# Side-chain replacements in a minibinder for a Cellulomonas protein

The target is a polyketide cyclase/dehydrase/lipid transport protein from Cellulomonas.

Target sequence: MSVVERRMACSADAVLRVLRDGWLYPTWVVGASRVRAVSDDWPEPGSRISHSVGLWPFTIDDDSVSLAWFPEHGIELQARGWPAGEARVRVSVVADGPGCVVRITEDAVRGPGTWVPRPIRSAALHVRNVESLRRLEWLAARREP

Starting minibinder: MKFDFSGYSIEKLEHLIVVLEQEITYLERQARESGMDLEPLIRLFKSGLRQARETLAEKRAAQ

Predicted starting complex, target first:
Amino acid sequence: MSVVERRMACSADAVLRVLRDGWLYPTWVVGASRVRAVSDDWPEPGSRISHSVGLWPFTIDDDSVSLAWFPEHGIELQARGWPAGEARVRVSVVADGPGCVVRITEDAVRGPGTWVPRPIRSAALHVRNVESLRRLEWLAARREP
Amino acid sequence: MKFDFSGYSIEKLEHLIVVLEQEITYLERQARESGMDLEPLIRLFKSGLRQARETLAEKRAAQ
Repeated sequence: MSVVERRMACSADAVLRVLRDGWLYPTWVVGASRVRAVSDDWPEPGSRISHSVGLWPFTIDDDSVSLAWFPEHGIELQARGWPAGEARVRVSVVADGPGCVVRITEDAVRGPGTWVPRPIRSAALHVRNVESLRRLEWLAARREP
Repeated sequence: MKFDFSGYSIEKLEHLIVVLEQEITYLERQARESGMDLEPLIRLFKSGLRQARETLAEKRAAQ
């Protein structure tokens, strides 16, 4: 399991706007690329983003599925986690004055991810999620009024 | 650190090796682009990779 938190200068609403836009997913989620389709109702529960996972040339095509959407607090989704298999990912957003605190929680659920020894797996997820939050802040800052 | 891969199948080891190689490449790129000191992590991953390759070679030799 990985828990990464980042204080952001942008508003919580700016972050939530990025989360609502499924076409921005590969821009901030490390390991995601080539979004091919986004459900019209993303991020409602059951909606999907179809995208590529991995590093070129070792990529596969798969879907990330919204499990829950909290319009003021974030999203929970099921995605293919590093290095493979399924992961449960939660992105929570809490307002903090003019800014916010964003937290990613990622748990491997099943599959080949459990083949990687826990210290290695935890470190890989941590590094990836730190970078994903940095990217998310950059995108959100561009969407401040 | 020592890892025990003795229970892994040849196929599982082959997949694990690919995963470790890819992650090392990612970490080395991230270290250059961000300036973060990822060398301890890179060493951990390289140790895991070396041990996985040794176990794979042993299993192939025993076939």

All structures and binding effects described here are computed predictions, not measurements.

## 1. Q22I

Binder Q22, in the first helix, rests against target F58. What happens when it becomes isoleucine?

Prediction: The modelled interaction gets weaker, and the starting design remains the incumbent, the best so far. The variant has no reliable bound pose, so contacts cannot explain the result.

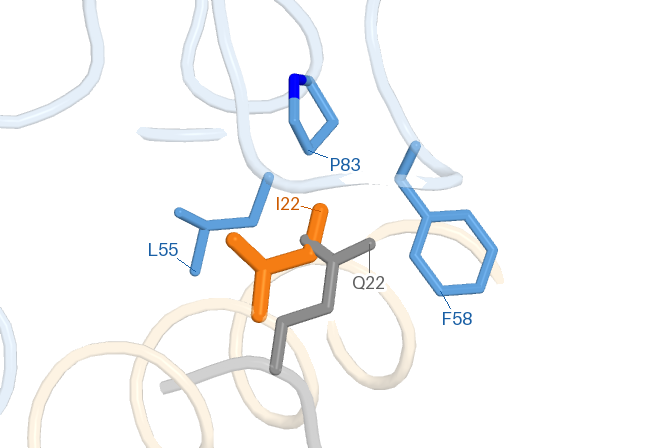
Q22I beside target L55, F58 and P83, with the old side chain in gray, the new one in orange and target residues in blue. Throughout, dashed lines are the polar contacts of just the one model drawn; the text goes by what most predictions agree on, which may be fewer bonds.

## 2. Y26Q

A helical turn further along, binder Y26 lies against target V30 and R128. How does glutamine compare with the aromatic ring?

Prediction: Predicted affinity rises sharply, and this design becomes the incumbent. Q26 meets target W82 and the binder shifts. Binder L16 gains contact with target W115, V19 with target P112, and L20 with target V116, while binder V19 and E23 leave W82 and E23 also leaves target A124. The slimmer side chain may let the helix settle more closely against this hydrophobic surface.

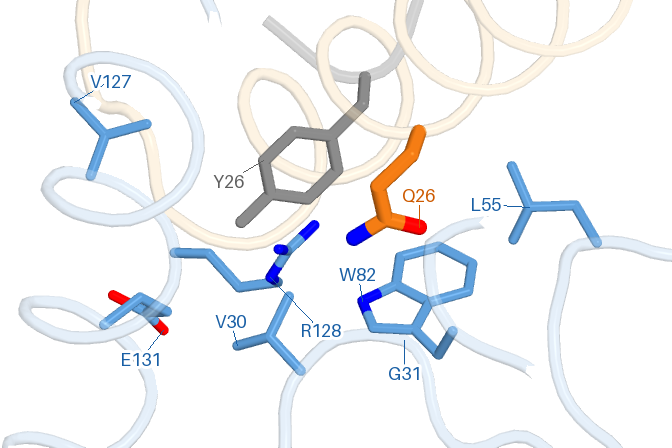
Y26Q among target V30, W82 and R128.

## 3. F45Y

In the binder's second helix, F45 sits against target V116, I120 and A124. What does adding a hydroxyl group do?

Prediction: Predicted affinity falls steeply, so F45 stays. The variant cannot be placed on the target with confidence. A plausible reason is that this nonpolar patch offers the hydroxyl neither room nor a hydrogen-bond partner.

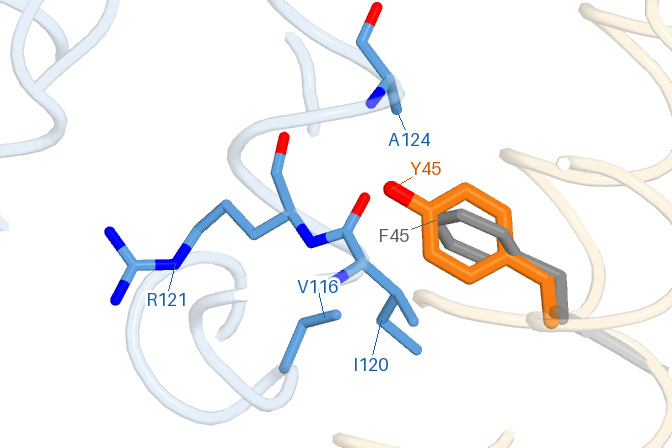
F45Y, laid onto the incumbent's pose, with target V116, I120 and A124.

## 4. S34Q

Binder S34 touches target E131 from the end of the first helix. How does a longer polar side chain fare?

Prediction: The modelled interaction gets much weaker, and serine is kept. Q34 still touches E131, but binder E33 loses its salt bridge to target R135, and binder M36 parts from target V127. The extra length probably disturbs these neighbours.

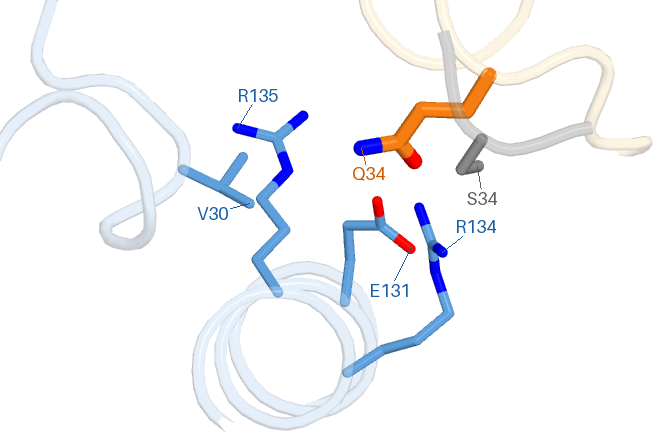
S34Q near target E131, R134 and R135.

## 5. H15F

Binder H15, in the first helix, leans on target W115. What if its ring becomes the nonpolar ring of phenylalanine?

Prediction: Predicted affinity falls, leaving the incumbent in place. F15 reaches target P83 and P112 as well as W115, and the pose moves. Binder V19 and E23 return to target W82 and binder L20 meets target I120, but the contacts that L16, V19 and L20 gained with Y26Q disappear. A local gain seems to cost the helix its overall fit.

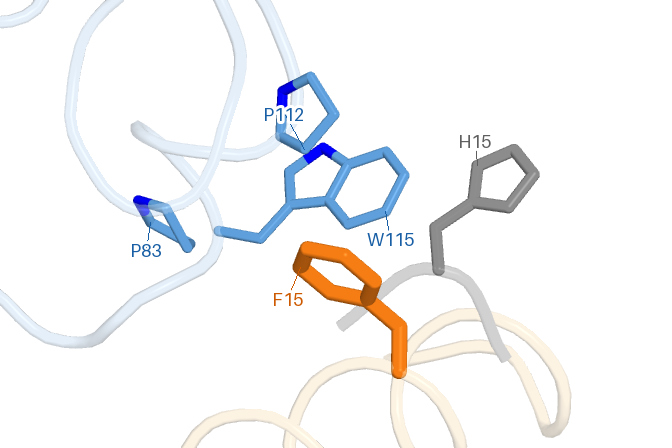
H15F with target P83, P112 and W115.

## 6. E33V

Near the end of the first helix, binder E33 forms a salt bridge with target R135. What follows from replacing it with valine?

Prediction: A large fall in predicted affinity means E33 is retained. V33 makes no lasting contact with the target. Losing the charge pair is the likely cause, and valine's low helix propensity may add to it.

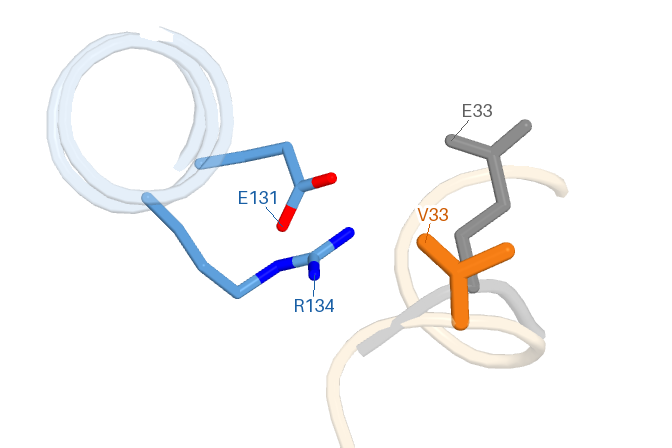
E33V near target E131 and R134, with the old binder laid onto the new pose.

## 7. K12Y

Binder K12, early in the first helix, lies along target W115. How does tyrosine do as the tryptophan's neighbour?

Prediction: The modelled interaction becomes far weaker, and the incumbent stands. No dependable pose emerges. Lysine can lay its flexible carbon chain on a ring while keeping its charge in water, an arrangement that tyrosine may be unable to copy.

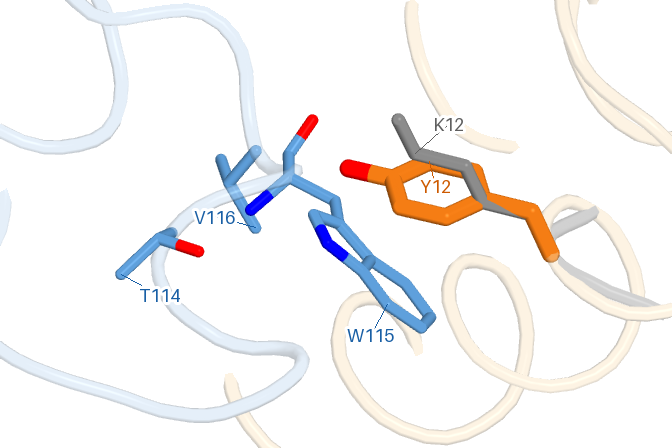
K12Y, overlaid on the incumbent's pose, beside target T114, W115 and V116.

## 8. M36F

From the loop between the binder's helices, M36 touches target V127. What is the effect of phenylalanine here?

Prediction: Predicted affinity drops a long way, so methionine remains. The variant's placement is uncertain, which leaves the cause open. Both residues are hydrophobic, but a rigid ring may not fit where a flexible chain does.

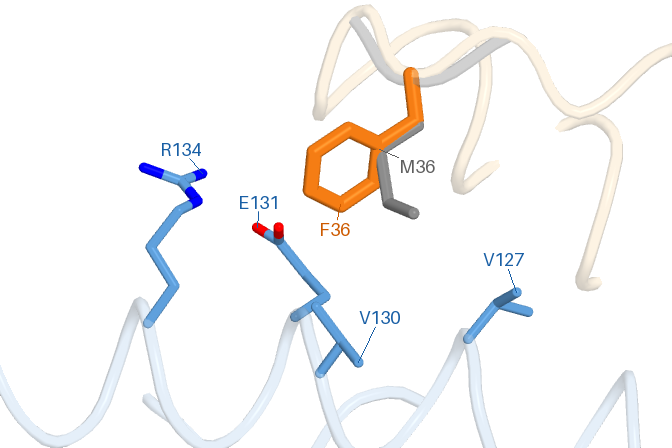
M36F, superimposed on the incumbent's pose, with target V127, V130 and E131.

## 9. Q22H

In the incumbent, binder Q22 only grazes target F58. What does histidine do at this position?

Prediction: The modelled interaction gets much stronger, and Q22H joins Y26Q in the incumbent. H22 rests on target P83. Binder Q30 also gains contact with target V30, while binder T25 loses target L55. A flat, polar ring may suit the face of the proline in a way that glutamine and branched isoleucine do not.

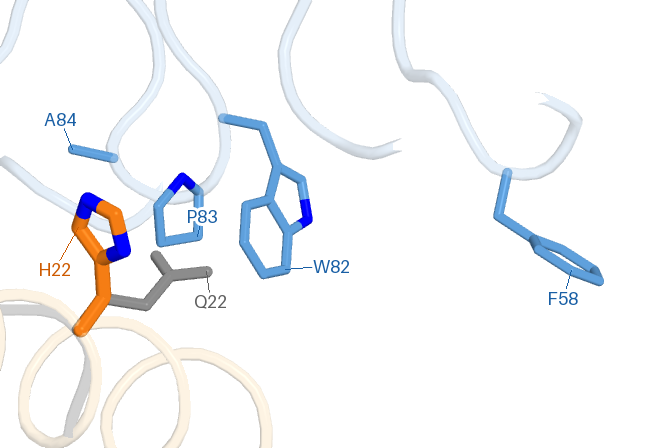
Q22H alongside target F58, W82 and P83.

## 10. V19G

Midway along the first helix, binder V19 nestles among target P83, A84, P112 and V116. What happens with glycine, which has no side chain?

Prediction: Predicted affinity falls heavily, and V19 is kept. The design has no trustworthy pose. Glycine probably leaves a hole in the hydrophobic interface and makes the helix less stable as well.

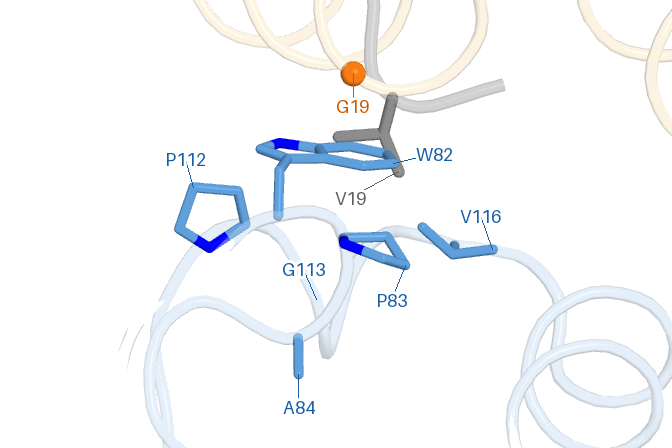
V19G amid target P83, A84, P112 and V116.

## 11. K12L

Binder K12 still lies against target W115. How does leucine, an aliphatic replacement, compare?

Prediction: The result is a much weaker modelled interaction, so lysine stays. This variant cannot be positioned reliably either. With both tyrosine and leucine faring badly, hydrophobicity alone seems insufficient, and lysine's flexibility or charge may be what matters.

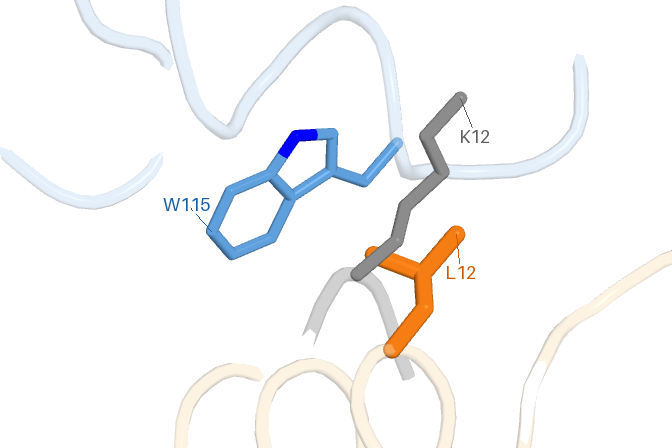
K12L next to target W115.

## 12. H22M

Binder H22 sits on target P83. What changes when flexible methionine takes the place of the ring?

Prediction: Predicted affinity falls sharply, and the incumbent keeps H22. M22 touches target G54 and L55 as well as P83, but binder V19 loses target A84, so a wider reach is no guarantee of a better design. Together with the isoleucine result, this suggests that the site prefers histidine's shape or polarity to a simply greasy side chain.

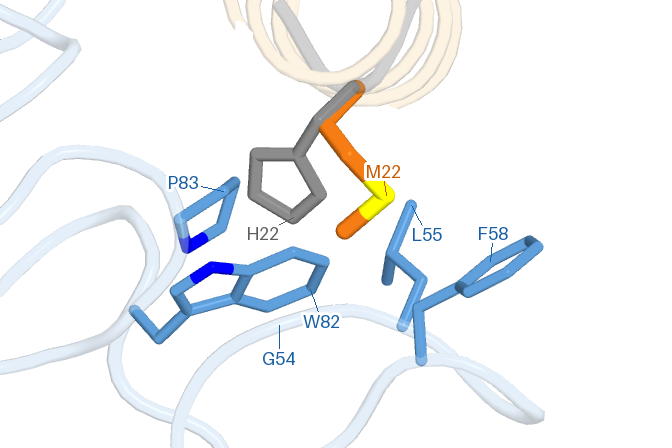
H22M with target G54, L55 and P83.

## 13. Q30L

Binder Q30, in the first helix, touches target V30 and V127 and hydrogen-bonds to the backbone of V127. How does leucine, whose side chain cannot make that bond, fare?

Prediction: Predicted affinity rises, and Q30L is carried forward into the incumbent. L30 keeps both valines as neighbours and adds target R128 and E131. Nonpolar contact with the valines, and perhaps with the carbon stems of the charged residues, appears to outweigh the lost hydrogen bond.

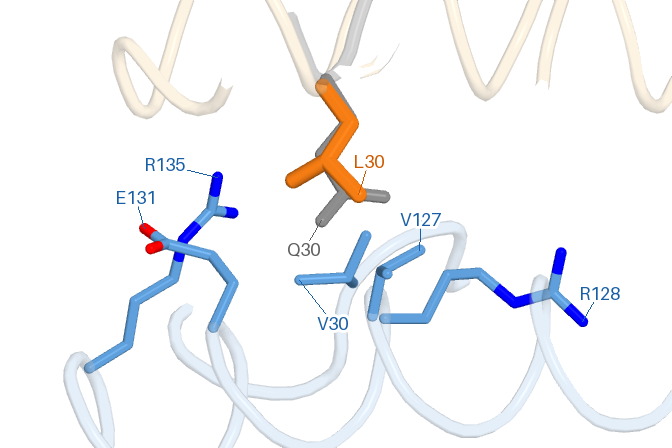
Q30L among target V30, V127, R128 and E131.

## 14. E23K

Binder E23, in the first helix, makes a salt bridge with target R128. What does reversing its charge do?

Prediction: The modelled interaction weakens greatly, and glutamate is retained. K23 finds no steady partner on the target. Binder L27 picks up target A124, while binder L30 loses target V30. The likely problem is that an attraction to the arginine gives way to repulsion.

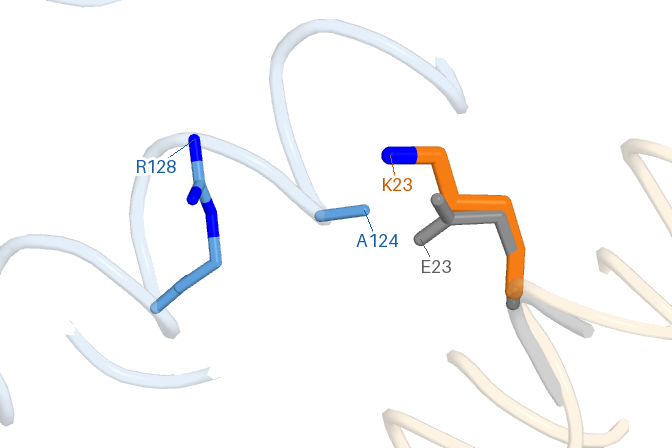
E23K near target A124 and R128.

## 15. Y8T

In the binder's N-terminal loop, Y8 lies against target W115 and hydrogen-bonds to its backbone. How does threonine, a smaller residue with its own hydroxyl, compare?

Prediction: Predicted affinity falls, so Y8 stays. T8 has no persistent contact with the target. It is presumably too short to reach the backbone, and it has no ring to set against the tryptophan.

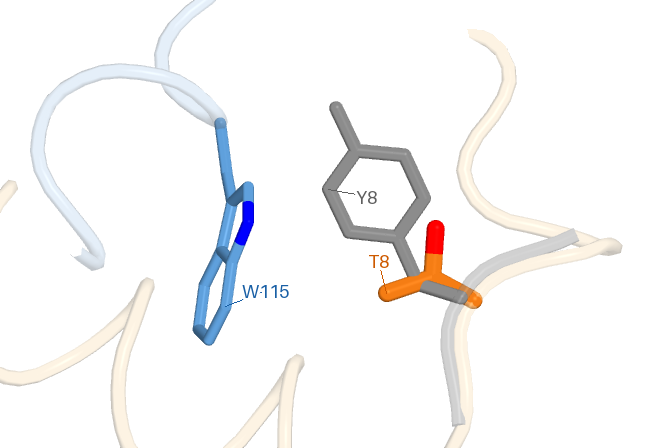
Y8T beside target W115.

## 16. F3P

In the same loop, binder F3 covers target P117 and I120. What happens when proline replaces it?

Prediction: The modelled interaction gets weaker, and the incumbent is unchanged. P3 merely brushes P117 and no longer reaches I120. The loss of phenylalanine's broad hydrophobic surface probably accounts for the difference.

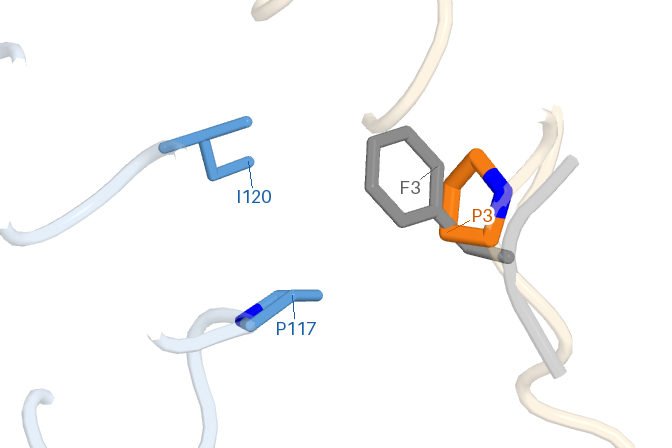
F3P with target P117 and I120.

## 17. L16F

Binder L16, in the first helix, fits against target W115 and V116. What does a larger hydrophobic residue do here?

Prediction: Predicted affinity falls by a wide margin, and leucine remains. F16 touches the same target residues, but binder F5 loses target P117 and binder L20 loses target V116. The ring may act as a wedge that holds nearby side chains off the surface.

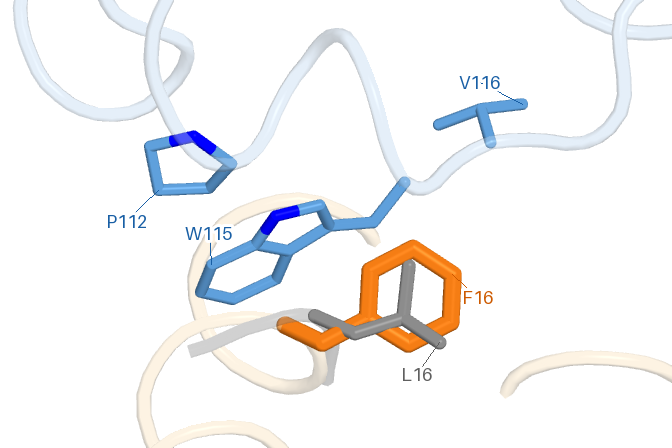
L16F near target P112, W115 and V116.

## What the target wants from a binder

The best design overall carries Q22H, Y26Q and Q30L. Its predicted affinity is far higher than that of the start, and its interface is modelled with confidence.

Final sequence: MKFDFSGYSIEKLEHLIVVLEHEITQLERLARESGMDLEPLIRLFKSGLRQARETLAEKRAAQ

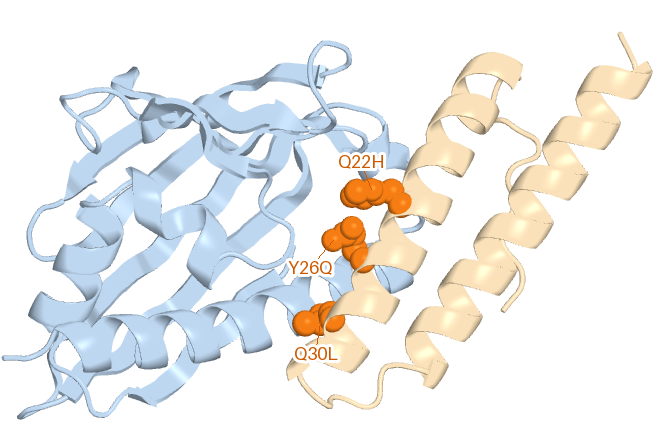
The whole final complex, with the target in pale blue, the binder in pale orange and the side chains changed by Q22H, Y26Q and Q30L as orange spheres.

The predictions favor a closely fitted cover for the target's hydrophobic surface. Binder Y8, K12, H15 and L16 gather around target W115, supplying an aromatic hydrogen-bonder, a flexible charged chain, a polar ring and a medium-sized aliphatic group. Target P83 is best served by a compact valine at binder position 19 and histidine at 22, and target I120 by the nonpolar rings of binder F3 and F45. At binder position 26, glutamine is preferred to tyrosine, perhaps for the room it leaves, since it is not among the final design's contacts.

Along the target helix bearing V127, the predictions favor leucine at binder position 30, a small serine at 34 and a flexible methionine at 36. Acidic side chains at binder positions 23 and 33 pair with target R128 and R135.

They argue against breaking those salt bridges, trimming binder positions 3, 8 or 19, adding bulk at 16, 34 or 36, or putting a hydroxyl on F45. They also discourage adding hydrophobicity indiscriminately: it strengthens the modelled interaction at binder position 30, but the greasier replacements tried at 12, 15 and 22 all weaken it.